# A nanobody interface on the aspartate carbamoyltransferase regulatory chain

An aspartate with lysines for neighbors is the most distinctive residue of this site on the aspartate carbamoyltransferase regulatory chain from Porphyromonadaceae. A charged binder side chain approaching it meets attraction and repulsion together. All structures and binding outcomes described here are computed predictions, and none comes from an assay.

Target sequence: MNKDKMLVEAIRDGIVLDHIPAEKLFQIVALLHLDELSTPVTIGNNLLSARQERKGIIKMAGHFVSAEEIDKIALLAPNVHLNVIRDYQVVEKRKVSLPSEIHGLVRCSNPKCITNAEPMQTFFHTSIEETKGAKAVLECHYCGRKTRAEEAELL

Starting nanobody (VHH): EVQLVESGGGLVQPGGSLRLSCAASGFDLSFYDMGWFRQAPGQEREFVALIDSYSGETDYSDSARGRFTISRDNAKNTVYLQMNSLKPEDTGVYFCAASTDLSPGDPVFADYWGQGTQVTVSS

The predicted pose of the binder on its target:
């Protein structure tokens, strides 16, 4: 048994985010305020995946993410895998995805949009643009401005 | 109780074949990336093969690619390593590993390890 070579222990209860694009990892760390947690957080980046792509992983012991946080993660990195750990076992594994409607999470890129002039909540509709590798597109409910999800400005 | 138990190792002549098995108990391996690593005496444990839990995609070390095949049978909660065209440099203890995100280059994130099975390739 090679336990003396292990640097990272299994977590009992918590969340593992995996398949994070390496270039998005620290944005997700900031988004989730992981530097403010007092429970163990393990971060790995620039790891080779089975697809020979560079990826990141975040393990959060004793900490779970809200539905709002999951939506923000999906905006930054729509192919991230969420693993829910209970009693040292993965009990749920899924790919995060954008909901069909996004409220209050994205700023509209149109400077003339009413949501940039008035104190009101933004509202976007999501769609998949098949011809460009199935990329997510956000359409502002109020002005119709379309923005790629990966370029969206989070509030 | 979580366990990974390897079997199928042994002594084989160069050019021969072996099929390793890794039976998981106490958890559902379909939720985990599964992999094989090996360690020769006096050397660091090194990556051999992995299979991704989500997509089923596989990856191999340069030395294993083309000769070894990792597969899994979720119904039997078992992962396999078919080793063909074995060479003396393949000699070592072969370990099964499970992780939510197993890295080919650095297995520091593996959650579970088996005890290993010895493979010896000698003339």
């Amino acid at each position: 048994m090679n336990k003396d070579k292990m640097l990272v222990e299994a977590i009992r209860d918590g969340i593992v985010l995996d398949h994070i694009p390496a270039e998005k990892l620290f944005q997700i760390v900031a988004l989730l305020h992981l530097d403010e947690l007092s429970t163990p957080v393990t971060i790995g980046n620039n790891l080779l995946s089975a697809r020979q792509e560079r990826k990141g992983i975040i393990k959060m012991a004793g900490h779970f993410v809200s539905a709002e946080e999951i939506d923000k993660i999906a905006l930054l990195a729509p192919n991230v895998h969420l693993n829910v750990i209970r009693d040292y076992q993965v009990v749920e594994k899924r790919k995060v995805s954008l909901p069909s409607e996004i409220h209050g999470l994205v700023r509209c890129s149109n400077p003339k949009c009413i949501t940039n002039a008035e104190p009101m909540q933004t509202f976007f509709h999501t769609s998949i643009e098949e011809t460009k590798g199935a990329k997510a597109v956000l359409e502002c409910h109020y002005c119709g401005r379309k923005t790629r999800a990966e370029e969206a400005e989070l509030l | 109780e979580v366990q990974l138990v390897e079997s199928g190792g042994g002594l084989v002549q160069p050019g021969g074949s072996l099929r390793l098995s890794c039976a998981a108990s106490g958890f559902d391996l379909s939720f985990y990336d599964m992999g094989w690593f090996r360690q020769a005496p006096g050397q660091e444990r090194e990556f051999v093969a992995l299979i991704d839990s989500y997509s089923g995609e596989t990856d191999y070390s340069d030395s294993a690619r083309g000769r070894f095949t990792i597969s899994r049978d979720n119904a039997k909660n078992t992962v396999y390593l078919q080793m063909n065209s074995l060479k003396p440099e393949d000699t070592g203890v072969y370990f099964c590993a499970a992780s939510t995100d197993l890295s080919p280059g650095d297995p520091v994130f593996a959650d579970y390890w088996g005890q290993g099975t010895q493979v010896t390739v000698s003339s």

Numbering is sequential along each chain and follows no antibody scheme. At the start, the binder's CDR1 loop lies against target Gln89, Val90 and Lys93, while CDR2 reaches target Ala50, Arg51, His81 and Lys95. CDR3 covers the target's aspartate, Asp18, and nearby Lys55 and Lys59. Each step edits the best design so far, and only improvements are carried forward.

## CDR1, CDR2 and the middle of CDR3

Step 1 is Phe31Leu. The binder's phenylalanine rests on target Val90 and Lys93, with a backbone hydrogen bond to the latter. Predicted binding is essentially unchanged, and the starting design stays. The variant cannot be placed reliably, but the result suggests that the aromatic ring is dispensable.

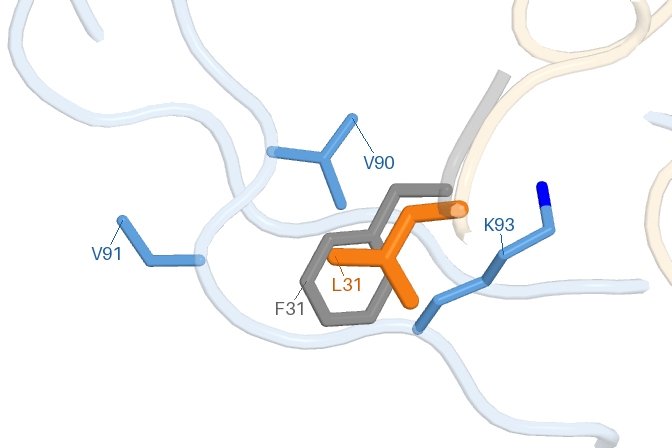
Phe31Leu is shown near target Val90, Val91 and Lys93, with the old side chain gray, the new one orange and target residues blue. Here and below, any dashes link polar atoms that lie close in one sampled model; the text goes by what most predictions agree on, which may be fewer bonds.

Step 2, Glu57Asp, shortens a CDR2 side chain that forms a salt bridge with target Arg51. The variant scores level with the starting design and is not kept. The aspartate only grazes the arginine, so the original bridge appears to contribute little in this setting.

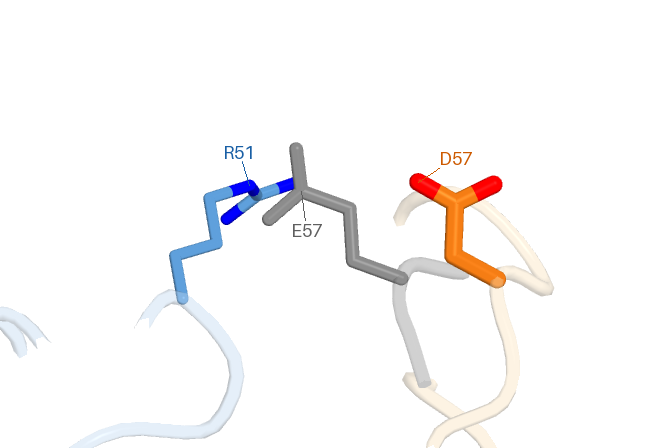
Glu57Asp is shown beside target Arg51.

Step 3 is Gly56Asp + Ser103Ala. The glycine has no consistent target partner, and the serine, in CDR3, lightly brushes target Leu47 and Leu48. The pair is expected to reduce affinity. No dependable structure emerges, and this step alone cannot separate the two edits.

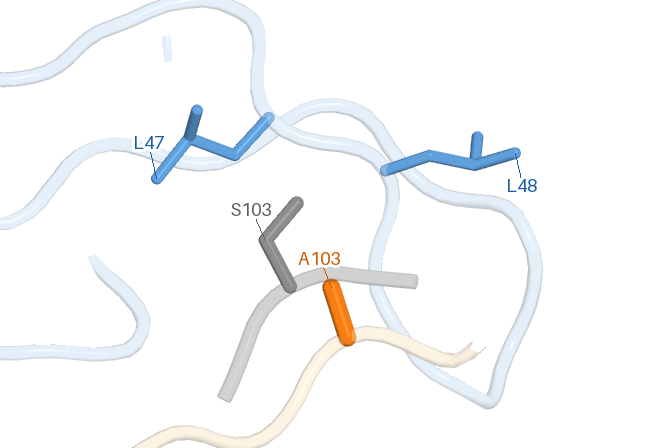
Ser103Ala is shown with target Leu47 and Leu48.

Step 4, Glu57Asp + Ser103Ala, alters both the bridge to target Arg51 and the light contact with target Leu47 and Leu48. The result is a poorer predicted binder, and its placement is uncertain. Because Glu57Asp alone is neutral, Ser103Ala is the likelier cause, perhaps through loss of the hydroxyl group.

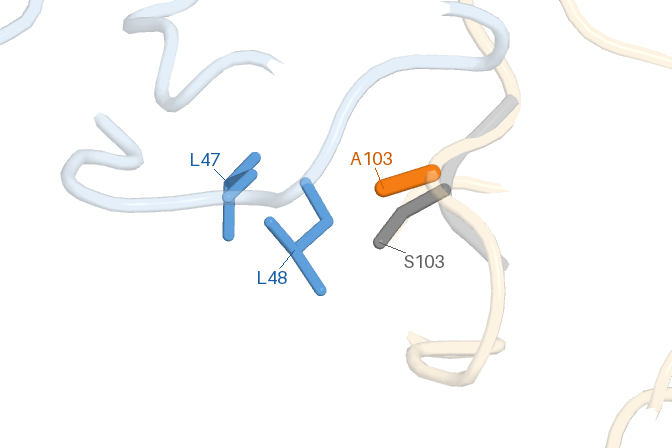
Target Leu47 and Leu48 are drawn beside Ser103Ala.

Step 5 edits CDR2 with Asp52Glu + Ser55Asp + Glu57Asp. Binder Asp52 just reaches target His19, the serine has no regular contact, and the glutamate pairs with target Arg51. The combination is expected to enhance affinity and becomes the best design so far.

Binder Glu52 now hydrogen-bonds to target His19 and to the backbone of target Ala50, against which it also rests. Binder Asp55 forms a salt bridge with target Lys95, and binder Asp57 lies along target Arg51 and pairs with its charge. Binder Tyr54 trades its hydrogen bond to target Lys95 for contact with target Lys93 and Arg94. Longer reach at position 52 and added negative charge facing a basic patch plausibly help, although no single edit can be credited.

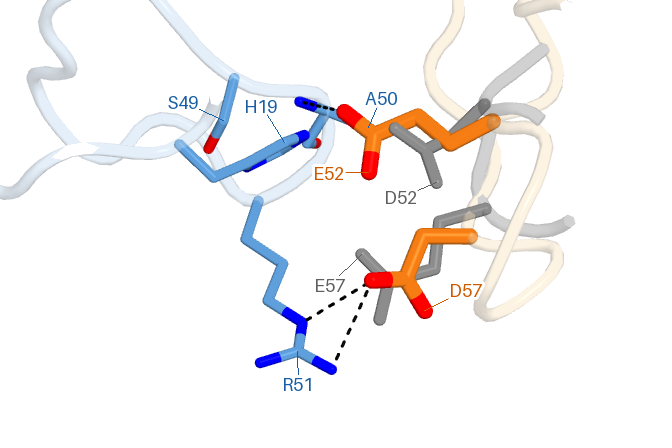
Asp52Glu and Glu57Asp are shown with target His19, Ser49, Ala50 and Arg51.

## The target's Lys93 strand and the surroundings of its Asp18

Step 6 is Phe31Trp + Tyr54Val. The phenylalanine now sits on target Val90 and Val91 and keeps its backbone bond to target Lys93. The tyrosine covers target His81, Lys93, Arg94 and Lys95. The edits are predicted to diminish binding. Tryptophan may be too bulky here, but without a reliable structure neither edit can be singled out.

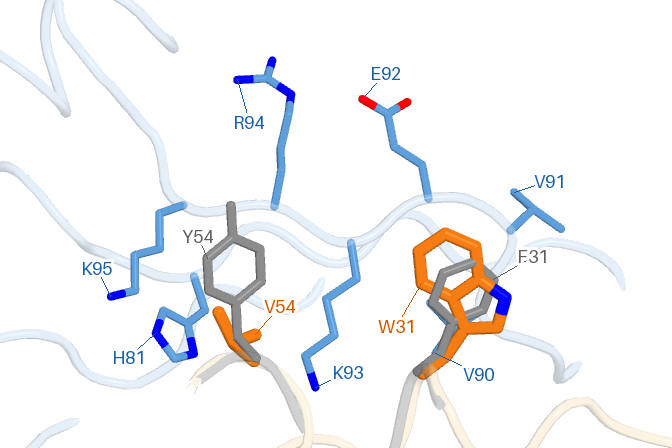
Phe31Trp and Tyr54Val are shown against target His81 and the target stretch from Val90 to Lys95.

Step 7 is Glu52Asp + Asp101Phe. The glutamate bonds to target His19 and Ala50, while the aspartate contacts target Asp18 and Ile57 and bridges to target Lys59. Predicted affinity stays about the same, so neither edit is retained. The shortened residue 52 loses its hydrogen bonds, whereas binder Phe101 spreads over target Val16, Asp18, Ile57 and Lys59. New nonpolar contact may offset the lost polar interactions.

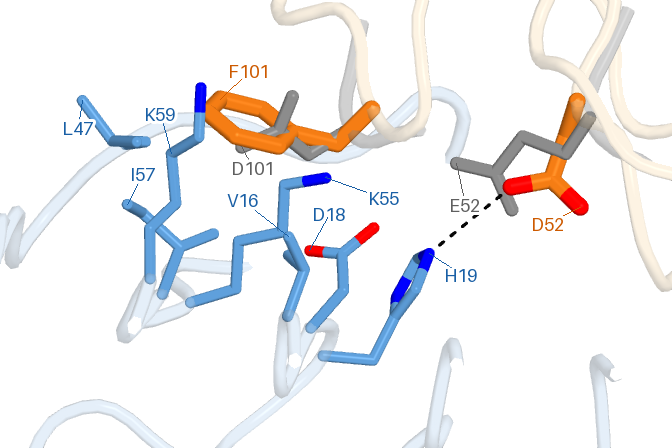
Asp101Phe and Glu52Asp are shown with target residues including Val16, Asp18, His19, Ile57 and Lys59.

Step 8, Tyr54Asp, replaces the ring lying over target His81, Lys93, Arg94 and Lys95. By the model, the variant is less likely to bind. Its new contacts are unresolved. Although the surroundings are basic, this position may need nonpolar surface against the histidine ring and the hydrocarbon stems of the lysines.

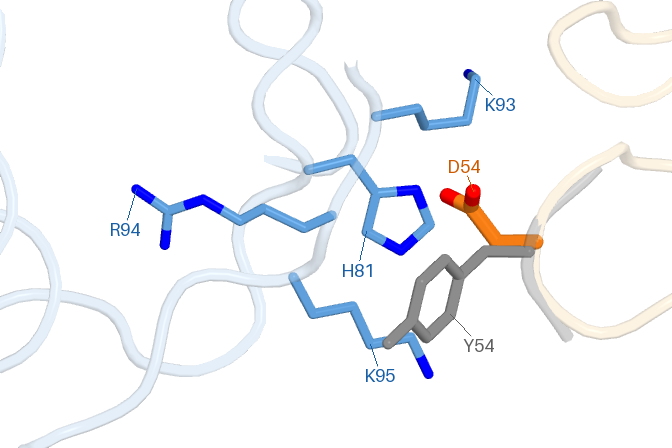
Tyr54Asp is shown with target His81, Lys93, Arg94 and Lys95.

Step 9 is Tyr54Asp + Thr100Asp + Ala110Phe. Besides the same tyrosine, it replaces a threonine resting on target Asn83 and an alanine skimming target Met6. The variant scores far below the best design so far and has no trustworthy placement. The loss exceeds that from Tyr54Asp alone, suggesting a further cost from one or both CDR3 edits.

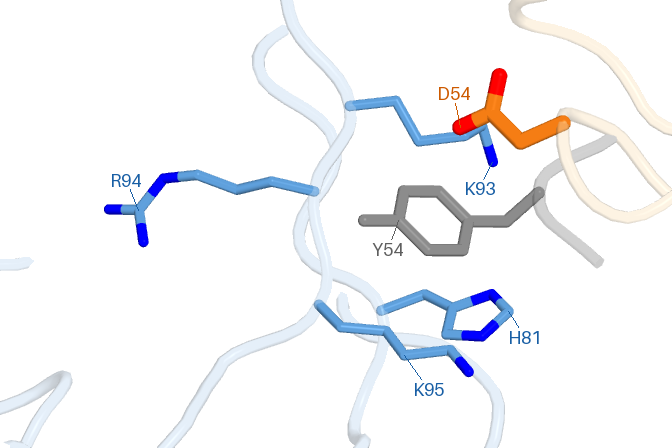
Tyr54Asp is overlaid on the earlier design's pose, beside target His81, Lys93, Arg94 and Lys95.

## Around target Tyr88, Lys95 and Ala50

Step 10, Tyr112Pro, removes a CDR3 residue that hydrogen-bonds to the backbone of target Tyr88. It is expected to reduce affinity sharply. The resulting geometry is uncertain, but proline has no hydrogen-bond donor and restricts the backbone, so it may both break the bond and distort the loop.

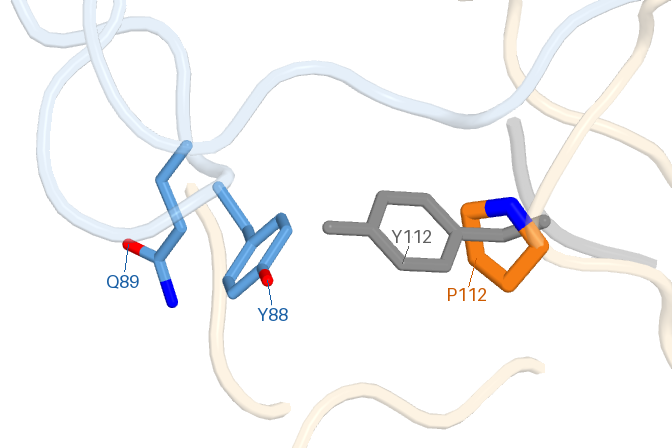
Tyr112Pro is superimposed on the earlier design's pose, near target Tyr88 and Gln89.

Step 11 is Asp55Leu, at the binder's salt bridge with target Lys95. This is a far poorer predicted binder, with no settled arrangement on the target. Leucine cannot pair with the lysine, and it puts a nonpolar group where serine and aspartate are both accommodated. The result supports a role for the charge added in step 5.

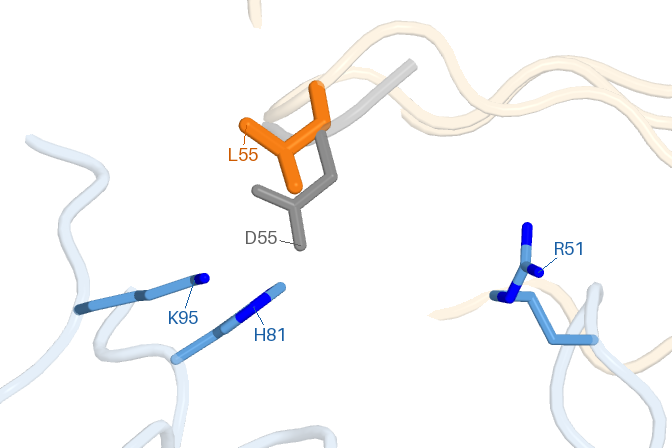
Asp55Leu is shown among target Arg51, His81 and Lys95.

Step 12 is Leu50Trp + Ala110Glu. The leucine leans on target Ala50, and the alanine has only marginal contact with target Met6. The pair is predicted to diminish binding greatly. Crowding by tryptophan and a poorly placed charge are both possible, but no reliable contacts distinguish them.

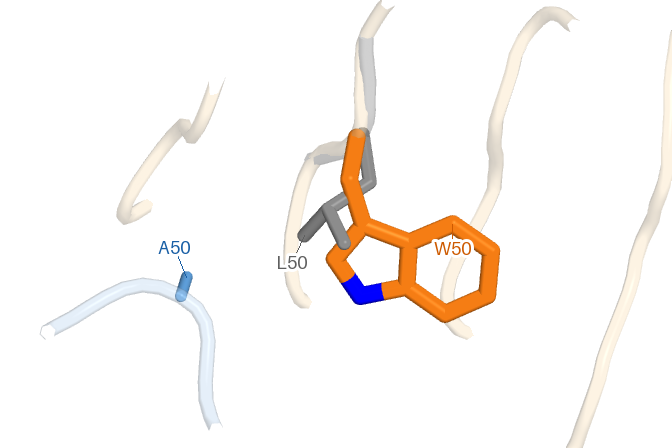
Leu50Trp is laid onto the earlier design's pose, next to target Ala50.

Step 13, Phe31Leu + Tyr54Val, replaces the ring on target Val90 and Val91 and the ring over target His81, Lys93, Arg94 and Lys95. The pair is predicted to boost binding, and both edits are carried forward.

Binder Leu31 keeps contact with both target valines, and binder Val54 still meets target His81, Lys93 and Lys95. Target Lys93 also gains a salt bridge with binder Asp33 and a hydrogen bond with the backbone of binder Thr100. Smaller nonpolar side chains may give the lysine room to reach these partners. Phe31Leu alone is neutral in the starting design, and Tyr54Val scores poorly alongside tryptophan, so the benefit seems to depend on context.

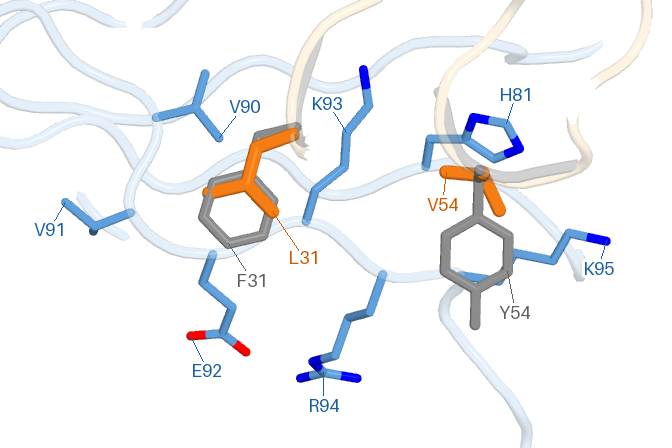
Phe31Leu and Tyr54Val are shown against target His81 and the target stretch from Val90 to Lys95.

Step 14 is Tyr32Phe + Glu52Tyr + Thr100Gln. The tyrosine rests on target Val90 and bonds to its backbone, and the glutamate bonds to target His19 and Ala50. The threonine touches target Val16 and Asn83, with its backbone bonded to target Lys93. The model makes this variant much less likely to bind and cannot place it securely. Lost hydrogen bonds or added bulk could each be responsible.

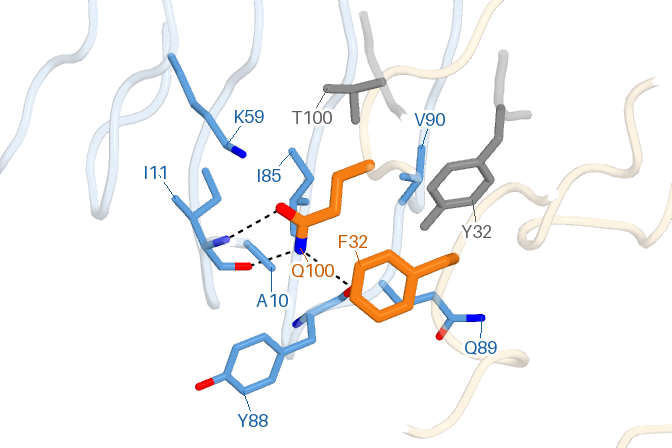
Thr100Gln and Tyr32Phe are shown with target residues including Lys59, Ile85, Tyr88 and Val90.

Step 15, Tyr32Leu + Tyr112Arg, replaces the tyrosines that bond to the target backbone at Val90 and Tyr88, respectively. It scores far below the best design so far, and its contacts remain undefined. Every variant lacking either tyrosine fares badly, which suggests that their bonds matter, although position 32 is never edited alone.

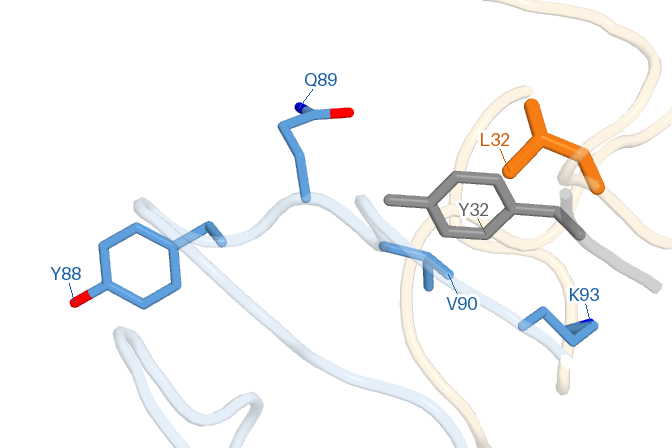
Tyr32Leu is shown with target Tyr88, Gln89, Val90 and Lys93.

## CDR3 between target Leu48 and Asp18

Step 16, Gly105Asn, adds a side chain at a position with no lasting target contact. The variant is a better predicted binder and becomes the best design so far. The asparagine settles against target Leu48, probably extending the interface. Replacing glycine may also make the loop less flexible.

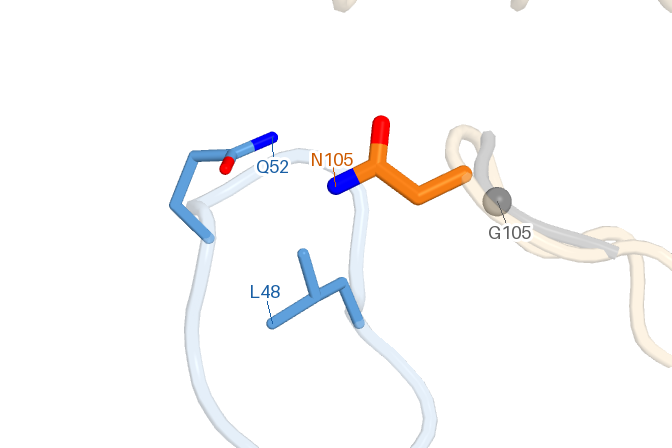
Gly105Asn is shown with target Leu48 and Gln52.

Step 17 is Phe27Ser + Asp101Arg. The phenylalanine, in CDR1, only brushes target Gln89, while the aspartate touches target Asp18 and Ile57 and pairs with target Lys59. The edits are expected to reduce affinity substantially.

Binder Ser27 remains peripheral. The arginine contacts target Asp18, His19 and Ile57 and bonds to the backbone of target Leu47 and Leu48, while binder Asp111 takes over the bridge to target Lys59. However, binder Asp33, Glu52 and Leu102 lose their polar links to target Lys93, His19 and Lys55, respectively. The long cation may disrupt more than it adds, though losing binder Phe27 could also unsettle CDR1.

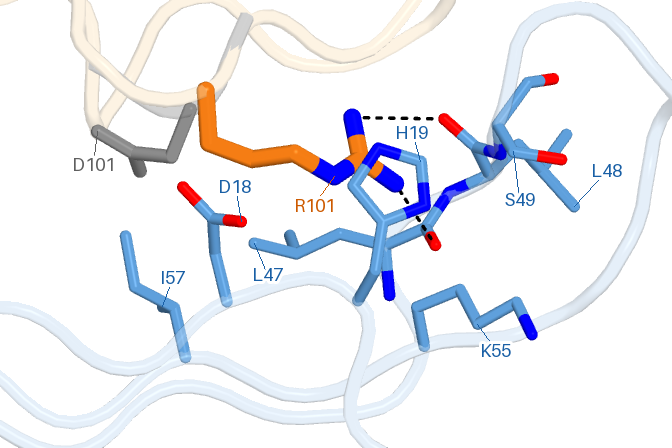
Asp101Arg is shown with target residues including Asp18, His19, Leu47, Leu48 and Ile57.

Step 18 is Glu52Asp + Asp101Asn + Asn105Asp. The glutamate bonds to target His19 and Ala50, the aspartate bridges to target Lys59, and the asparagine rests on target Leu48. The variant scores below the best design so far. Binder Asp52 keeps only the bond to target His19, and binder Asn101 retains its packing but lacks the salt bridge. Binder Asp105 gains a bond to the backbone of target Leu48 and a bridge to target Arg54, apparently too little to compensate.

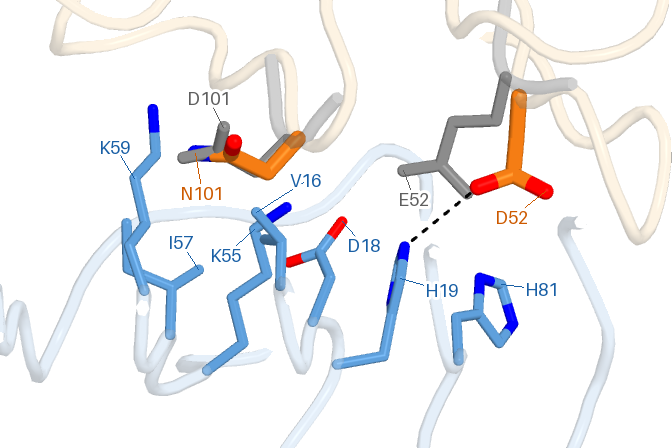
Asp101Asn and Glu52Asp are shown with target residues including Asp18, His19, Ile57 and Lys59.

## The whole interface

The overall best design comes from step 16 and carries Phe31Leu + Asp52Glu + Tyr54Val + Ser55Asp + Glu57Asp + Gly105Asn. It is a far better predicted binder than the starting nanobody, and its interface is modelled with moderate confidence.

Final sequence: EVQLVESGGGLVQPGGSLRLSCAASGFDLSLYDMGWFRQAPGQEREFVALIESVDGDTDYSDSARGRFTISRDNAKNTVYLQMNSLKPEDTGVYFCAASTDLSPNDPVFADYWGQGTQVTVSS

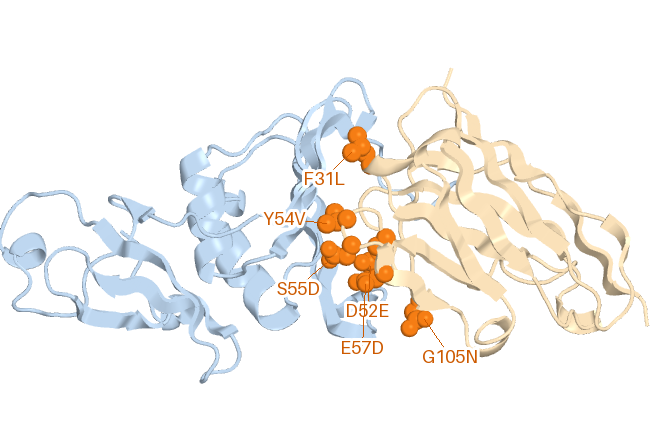
The whole final complex is shown with the target pale blue, the binder pale orange and side chains that differ from the start as orange spheres.

The predictions favor an acidic CDR2, with binder Glu52 reaching target His19 and Ala50, and binder Asp55 and Asp57 paired with target Lys95 and Arg51, respectively. They favor modest nonpolar side chains at binder positions 31 and 54 together, with target Lys93 free to engage binder Asp33 and Thr100. They also support keeping binder Tyr32 and Tyr112 for hydrogen bonds to the target backbone, and the small polar binder residues Ser103 and Asn105 beside target Leu48. Next to target Asp18, binder position 101 suits an aspartate that reaches target Lys59, although phenylalanine is tolerated in one combination.

In the binder, the predictions argue against aspartate at 54, leucine at 55 and proline at 112. On the weaker evidence of combined edits, they also disfavor tryptophan at 31 or 50, arginine at 101, alanine at 103 and the replacements tried for Thr100.